# Side-chain changes in a minibinder for a Herbaspirillum acyltransferase

The target is an RTX toxin-activating lysine-acyltransferase from Herbaspirillum, or possibly one domain of it. Its site combines a helix bearing leucines and basic residues, strands available for backbone pairing, and neighbouring loops.

Target sequence: MADFGDVLALAQRSKVQAHYPLAILRARIFPSLWTHQYLILRKQGKAVAFINWAWLSEELSERYRHSQCYIAPEQWNSGHCLWFMEMLGSEYLGELLLGLRKIIPRDTLAHWHEIKEIGAHSGRVRTASFGPFPKSTE

Starting binder, 94 residues: MKLKKLVKVEKKDDEDISEFVEKLIKIIEELEGKGVIYVPKKFTYEELKEIAERLAEKDPDIWTFVPLDEEKPEGEIWVLFNDDEYPKKYFEIN

Here is the predicted structure of the unmutated complex.
């Protein structure tokens, strides 16, 4: 519960998430706190970065890819398709990646919607894998 | 936890991939196995694969993270190495 307050405070310092209605922040942040699918980076006791994720079924992943549809809290761990949902404190992306490397299975393909401007959906989905690139599978 | 800074490394146009990978390996050794390298240059997928494979041959604990556009398989690369001290739920940095 202390983590939720810290994440909200961090969101208020973000250019994008500071403008989210509370209902949106709750829907996109709170489920991960219950499923423990998040990381918080702290500096001198203060939260300075956050990232969370959902493991979606193939069906939900495909719907989410095209629409950023609502994902119910019980669906945040519904399958094997990894989606990053929110990131705060992007200047600490390197440190967040080091933490994610300890949690995300090797060679897992991750996805997210790129956000370029406040209030607009860019429509572009990015992808990445973690760990050493797999050797050629021929 | 003693986390070294993010290190930005550029590839020059007159470096081939082999020379660039050797430069990355040198920097990784200077960081003594703790750090993150960001390379702000877009490479083709085949170039990214070669860089990542050569780094993994040097040390399988060197991981890469390569954000790609799903429709255009080219992108930038982040090189991640050794961080055994990170807690799962939260991290503390200096």
């Amino acid at each position: 519960m202390a983590d939720f307050g810290d994440v909200l405070a961090l969101a208020q310092r973000s250019k994008v998430q500071a403008h989210y209605p509370l209902a949106i922040l709750r829907a996109r942040i709170f489920p991960s706190l219950w499923t423990h699918q998040y990381l918080i980076l702290r500096k001198q006791g203060k939260a300075v970065a956050f990232i969370n994720w959902a493991w979606l079924s193939e069906e939900l992943s495909e719907r989410y890819r095209h629409s950023q549809c609502y994902i119910a809290p019980e669906q945040w761990n519904s399958g094997h398709c990894l989606w990053f949902m929110e990131m705060l404190g992007s200047e600490y992306l390197g440190e967040l990646l080091l933490g994610l490397r300890k949690i995300i299975p090797r060679d897992t393909l991750a996805h997210w919607h790129e956000i370029k401007e406040i209030g607009a959906h860019s429509g572009r989905v990015r992808t990445a894998s973690f760990g050493p690139f797999p050797k050629s599978t021929e | 936890m003693k986390l070294k800074k993010l290190v930005k490394v550029e590839k020059k146009d007159d470096e081939d991939i082999s020379e660039f990978v050797e430069k990355l390996i040198k920097i990784i050794e200077e960081l003594e196995g703790k750090g993150v390298i960001y390379v702000p240059k877009k490479f083709t997928y085949e170039e990214l694969k070669e860089i990542a494979e050569r780094l993994a041959e040097k040390d399988p604990d060197i991981w890469t993270f390569v954000p790609l556009d799903e429709e255009k398989p080219e992108g930038e690369i982040w090189v991640l190495f050794n961080d055994d001290e990170y807690p799962k739920k939260y991290f503390e940095i200096n």

All structures here are computed, and each outcome reflects how a predicted interface scores, with nothing measured. Target residues are labelled as such; all others belong to the binder. Each candidate is built on the running best, initially the starting binder.

## Candidate 1: Val36Ala

What does trimming this strand valine do?

Result: Val36Ala scores about level with the running best and is not kept. Valine touches target Gly94 and Leu98; alanine retains the leucine contact, which may suffice.

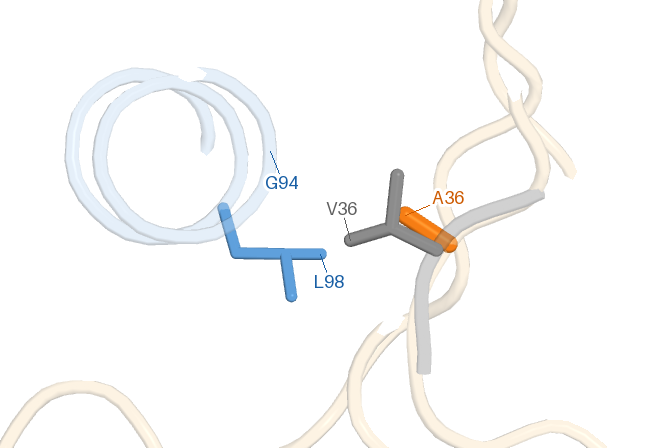
Val36Ala beside target Gly94 and Leu98, with the old side chain gray, the new one orange and target residues blue. Here and below, any dashes link polar atoms that lie close in one sampled model; some don't hold up in repeat predictions, and the text doesn't count them.

## Candidate 2: Ala52Gln, Glu70Arg, Leu80Val

How does a charge reversal fare alongside two size changes?

Result: The predicted effect is negative. In the running best, Ala52 meets target Phe133, Glu70 pairs with target Arg65, and Leu80 rests on the target helix. Charge repulsion could contribute, but the variant cannot be placed reliably.

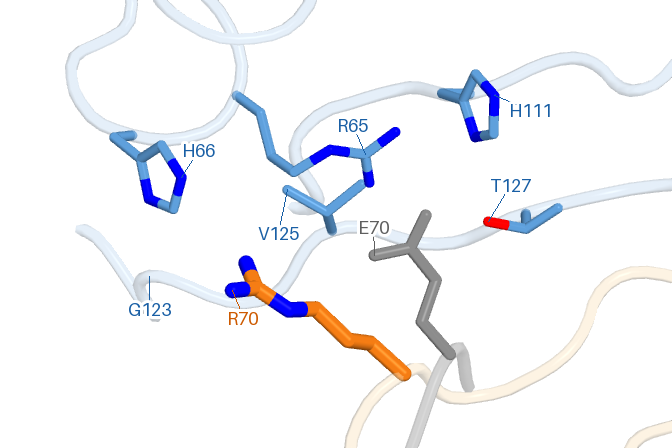
Glu70Arg with target Arg65, Val125 and Thr127.

## Candidate 3: Val66Asn, Trp78Glu, Lys89Trp

What if two strand residues turn polar and a helix lysine turns aromatic?

Result: This is expected to be a much weaker binder. Its placement is uncertain, but the changes plausibly sacrifice hydrophobic packing by Val66 on target Phe133 and by Trp78 on target Leu93 and Leu97.

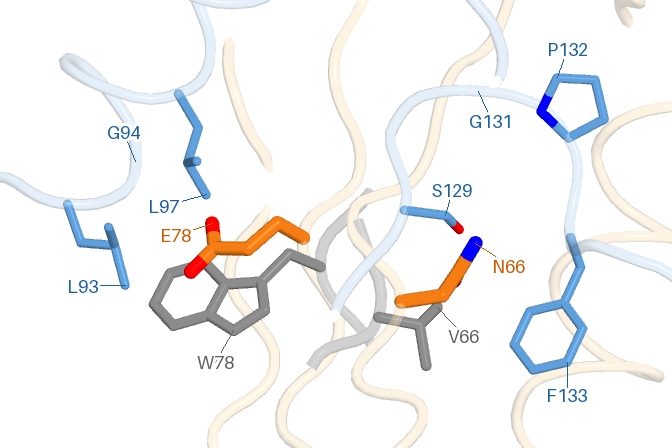
Val66Asn and Trp78Glu with target Leu93, Leu97 and Phe133.

## Candidate 4: Val36Asn, Ala56Trp, Glu92Trp

What comes of adding an asparagine and two tryptophans?

Result: The trio scores far below the running best. Beforehand, Val36 contacts target Leu98, Ala56 grazes target Pro132, and Glu92 lies against target Arg42. Added bulk or polarity may fit poorly, though no dependable model shows how.

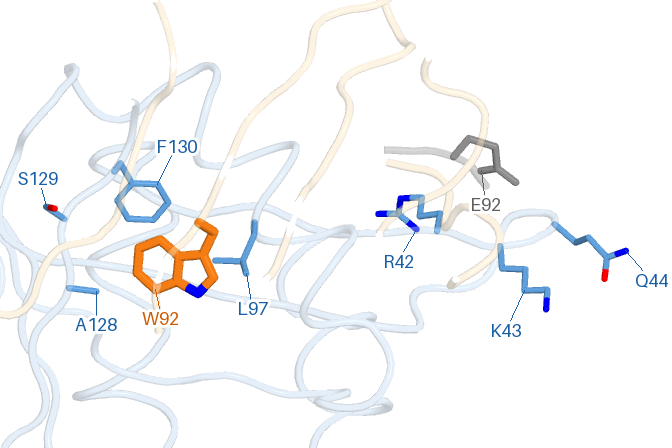
Glu92Trp, laid onto the earlier design's pose, with target Arg42, Lys43 and Gln44.

## Candidate 5: Leu68Ala, Asp69Asn, Asp83Pro

What happens when a leucine shrinks and two loop charges go?

Result: These changes are expected to reduce affinity sharply. Asparagine cannot keep Asp69's salt bridge to target Arg124, and proline may distort the backbone that bonds to target Lys102. With the binder's position unresolved, both are conjectures.

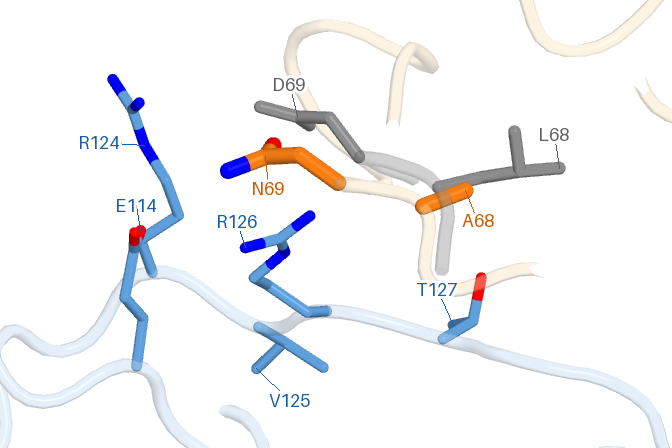
Leu68Ala and Asp69Asn with target Arg124, Arg126 and Thr127.

## Candidate 6: Trp63Met

How does a flexible chain compare with a broad ring on this strand?

Result: Trp63Met is expected to enhance affinity and gives the new running best. Methionine keeps the packing against target Arg101, Arg106 and Phe130 but leaves target Gly131. Asp61 and Ile62 gain backbone hydrogen bonds to target Arg106, and Val66 pairs with target Ser129. The slimmer side chain may let the strand settle better, although packing on target Trp112 is lost.

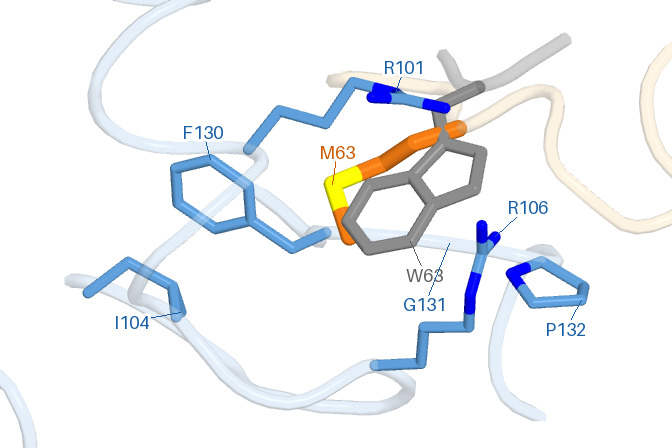
Trp63Met among target Arg101, Arg106 and Phe130.

## Candidate 7: Leu80Tyr, Tyr86Phe, Lys88Met

What follows from altering three residues near the target helix?

Result: The predicted effect is strongly negative. Leu80 normally sits against target Leu97 and Arg101, and Tyr86 against target Leu98, while Lys88 makes little contact. Tyrosine might crowd position 80, but no trustworthy arrangement emerges to confirm it.

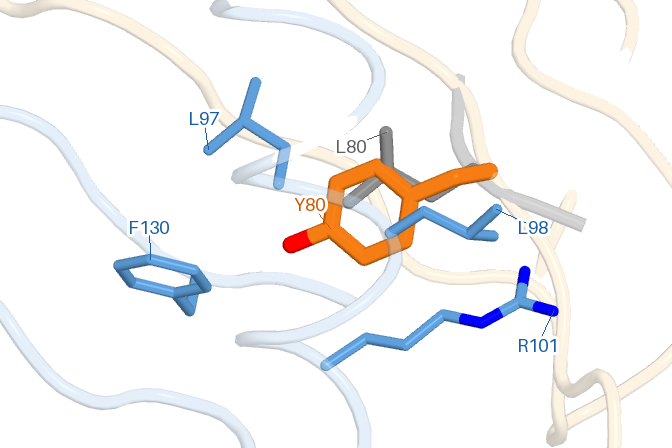
Leu80Tyr with target Leu97, Leu98 and Arg101.

## Candidate 8: Val66Tyr, Glu70Trp, Asp83Tyr

How do three added aromatic rings fare?

Result: The candidate is far inferior by the score. Of the replaced residues, only Val66 is firmly engaged, with target Ser129 and Phe133. A ring there could disturb strand pairing, though the modelled complex is too uncertain to tell.

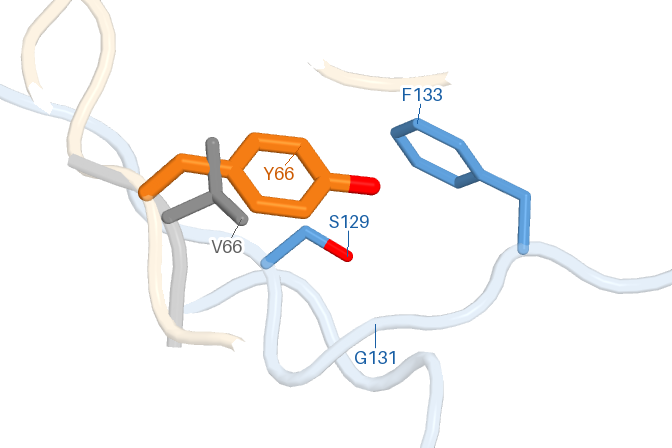
Val66Tyr with target Ser129, Gly131 and Phe133.

## Candidate 9: Glu92Asp

Does the length of this acidic side chain matter?

Result: The predicted effect of Glu92Asp is about neutral, so the running best stands. Glutamate only brushes target Arg42. Aspartate forms a salt bridge with it but also approaches target Asp3, so attraction and repulsion may cancel.

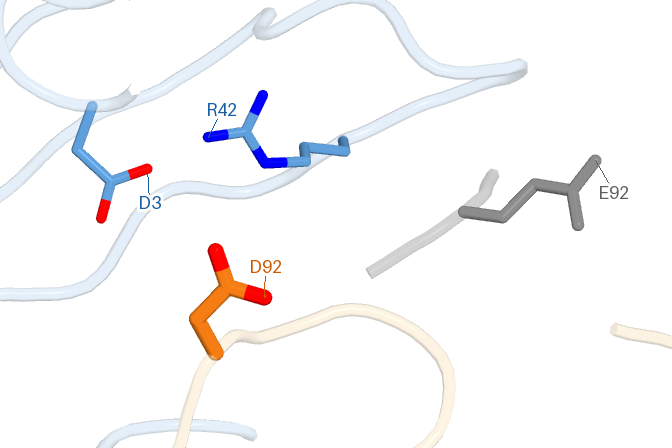
Glu92Asp with target Asp3 and Arg42, the old binder laid onto the new pose.

## Candidate 10: Glu92Phe

What about a hydrophobic ring at the same position?

Result: Glu92Phe scores far below the running best. The light touch on target Arg42 disappears, and neighbouring Ile93 loses its packing on target Leu41. These charged surroundings seem to offer a ring no partner.

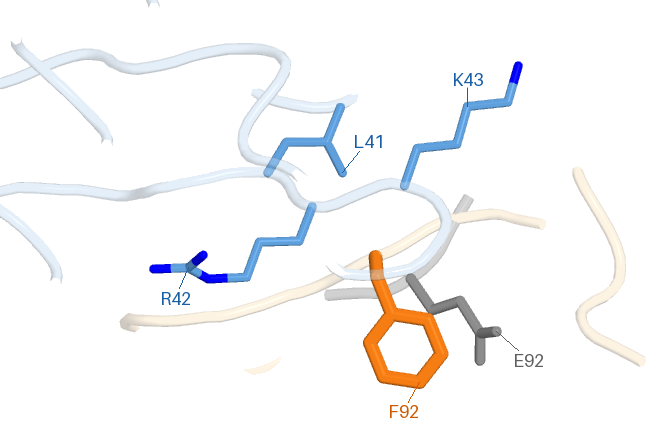
Glu92Phe with target Leu41, Arg42 and Lys43.

## Candidate 11: Phe65Met

How does methionine compare with this strand phenylalanine?

Result: Phe65Met is expected to reduce affinity greatly. Both residues touch target Leu97, Ala128 and Phe130, so the partners alone do not explain the drop. The rigid ring may fill the space better and steady the interface; without it, Ile93 loses backbone pairing with target Arg42.

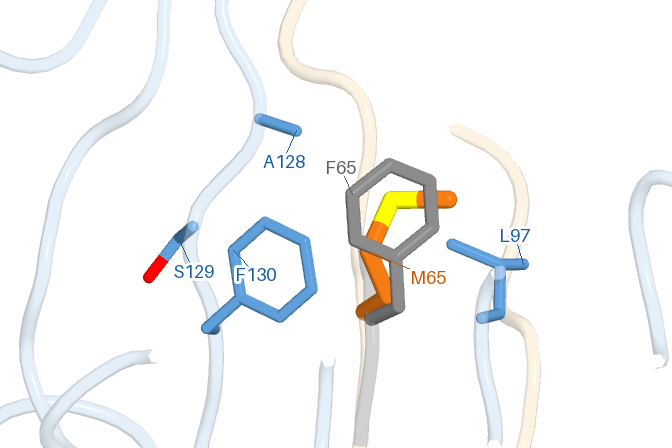
Phe65Met against target Leu97, Ala128 and Phe130.

## Candidate 12: Thr64Gln, Asp84Tyr, Glu92Asn

What do two amides and a tyrosine bring?

Result: Together they score far below the running best. The binder shifts: position 64 loses backbone pairing with target Gly131, and position 84 trades a hydrogen bond to target Lys102 for packing on target Leu98. Asn92 gains bonds to target Tyr38 and Ile40, apparently too little compensation.

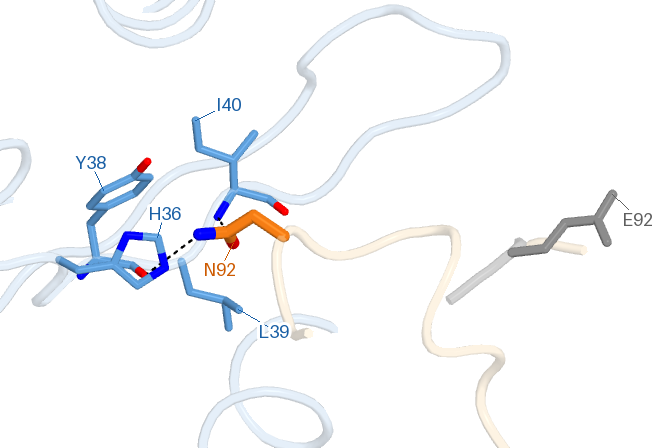
Glu92Asn with target Tyr38, Leu39 and Ile40, the old binder laid onto the new pose.

## Candidate 13: Thr64Val, Asn82Glu, Tyr86Leu

What if two hydroxyl-bearing residues become aliphatic and a loop gains an acid?

Result: A much weaker binder is expected. In the running best, Thr64 and Asn82 make backbone hydrogen bonds to target Gly131 and Arg101 respectively, and Tyr86 touches target Leu98. The variant finds no convincing placement, leaving the cause open.

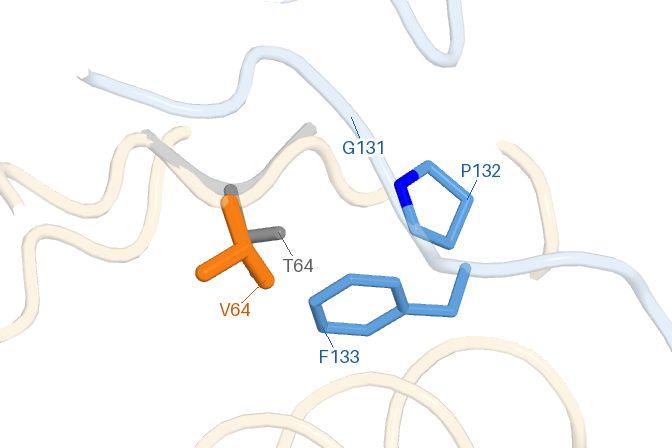
Thr64Val with target Gly131, Pro132 and Phe133.

## Candidate 14: Pro87Ile

What does replacing this helix proline do?

Result: Pro87Ile has a positive predicted effect and joins Trp63Met in the running best. Proline has no lasting contact, whereas isoleucine reaches target Leu98 and Lys102. Its branched hydrocarbon probably suits both the leucine and the lysine's nonpolar stem. Elsewhere, Asp61 gains a salt bridge with target Arg101.

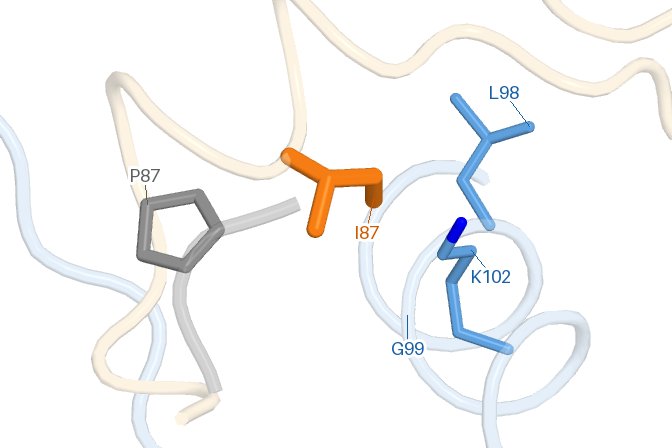
Pro87Ile with target Leu98 and Lys102, the old binder laid onto the new pose.

## Candidate 15: Lys49Val

How does a short, branched residue serve in place of this helix lysine?

Result: Lys49Val leaves the score essentially unchanged and is not carried forward. Lysine leans on target Phe133 and valine does not, suggesting that this contact is dispensable.

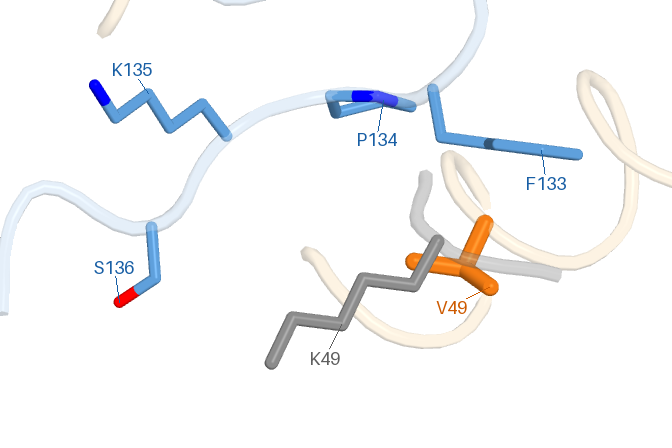
Lys49Val with target Phe133 and Pro134.

## Candidate 16: Tyr45Phe, Leu68Phe, Glu92Asp

What comes of two phenylalanines and a shorter acid?

Result: This is expected to be a stronger binder, and it becomes the running best. Phe68 keeps backbone pairing with target Thr127 and extends its packing to target Leu109 and Ala128, while Asp69 gains a salt bridge with target Arg124. Positions 45 and 92 lose steady contact. The broader side chain at 68 is a plausible contributor, but it is not tested alone.

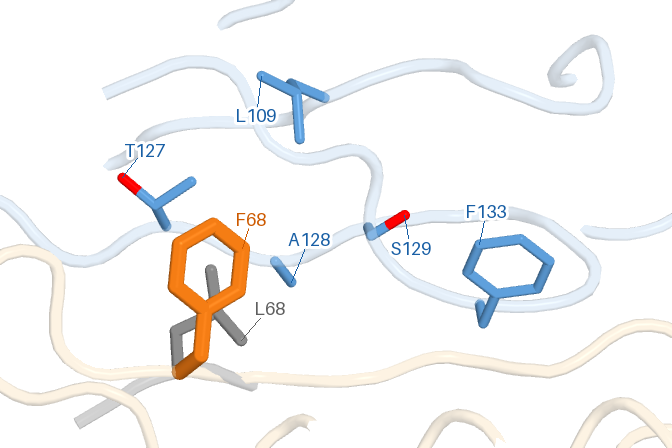
Leu68Phe with target Leu109, Thr127 and Ala128.

## Candidate 17: Ala52Ser, Phe81Leu, Phe91Ile

What happens when a hydroxyl arrives and two rings go?

Result: The combination is superior by the score and becomes the running best. Where alanine only skims target Phe133, Ser52 packs against it and hydrogen-bonds to its backbone. Leu81 loses a backbone bond to target Arg101. Ile91 covers less surface than phenylalanine but retains target Leu39 and Leu41, and Asp92 gains backbone pairing with target Ile40. No single change can be credited.

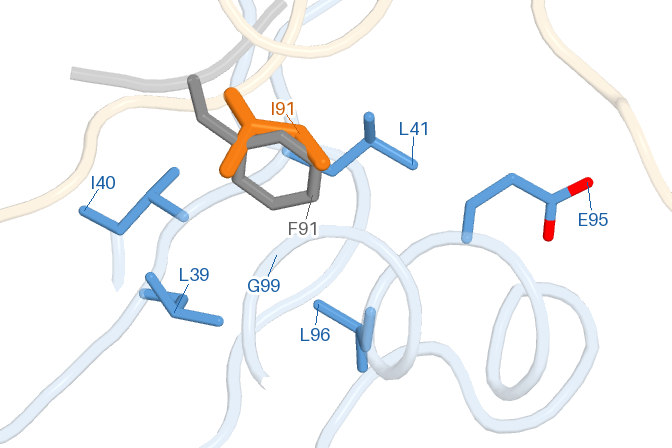
Phe91Ile with target Leu39, Ile40 and Leu41.

## The overall best design

Candidate 17 scores far above the start and has a confidently predicted interface. It carries Tyr45Phe, Ala52Ser, Trp63Met, Leu68Phe, Phe81Leu, Pro87Ile, Phe91Ile and Glu92Asp.

Final sequence: MKLKKLVKVEKKDDEDISEFVEKLIKIIEELEGKGVIYVPKKFTFEELKEISERLAEKDPDIMTFVPFDEEKPEGEIWVLLNDDEYIKKYIDIN

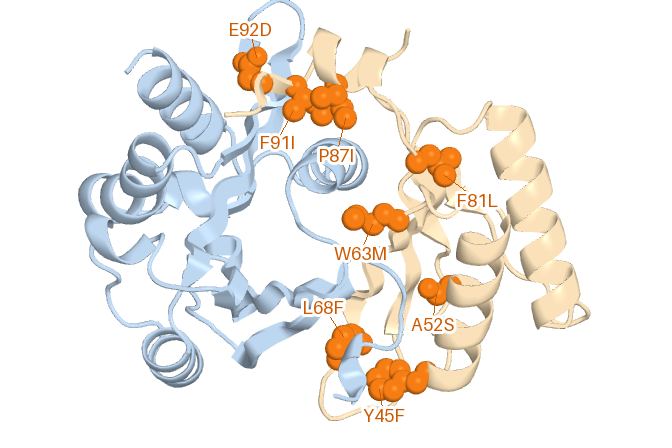
The whole final complex, with the target pale blue, the binder pale orange and side chains that differ from the start as orange spheres.

## What this target wants from a binder

The predictions favor backbone pairing in two places: binder positions 64 to 68 along target Thr127 to Gly131, and binder positions 90 and 92 with target Arg42 and Ile40.

For side chains, single changes support methionine over tryptophan at 63, phenylalanine over methionine at 65, and isoleucine over proline at 87. Grouped changes suggest, less firmly, hydrophobic Trp78 and Leu80 against the target helix, compact Val66 and Ser52 beside target Phe133, an aromatic at 68, and isoleucine at 91. In the final model, acids at 61, 70, 84 and 92 meet the target's arginines and lysine.

Alanine at 36 and valine at 49 appear tolerated. The predictions disfavor an aromatic at 92, and they caution against combinations that put polar residues on hydrophobic contacts or bulky rings at 66 and 80.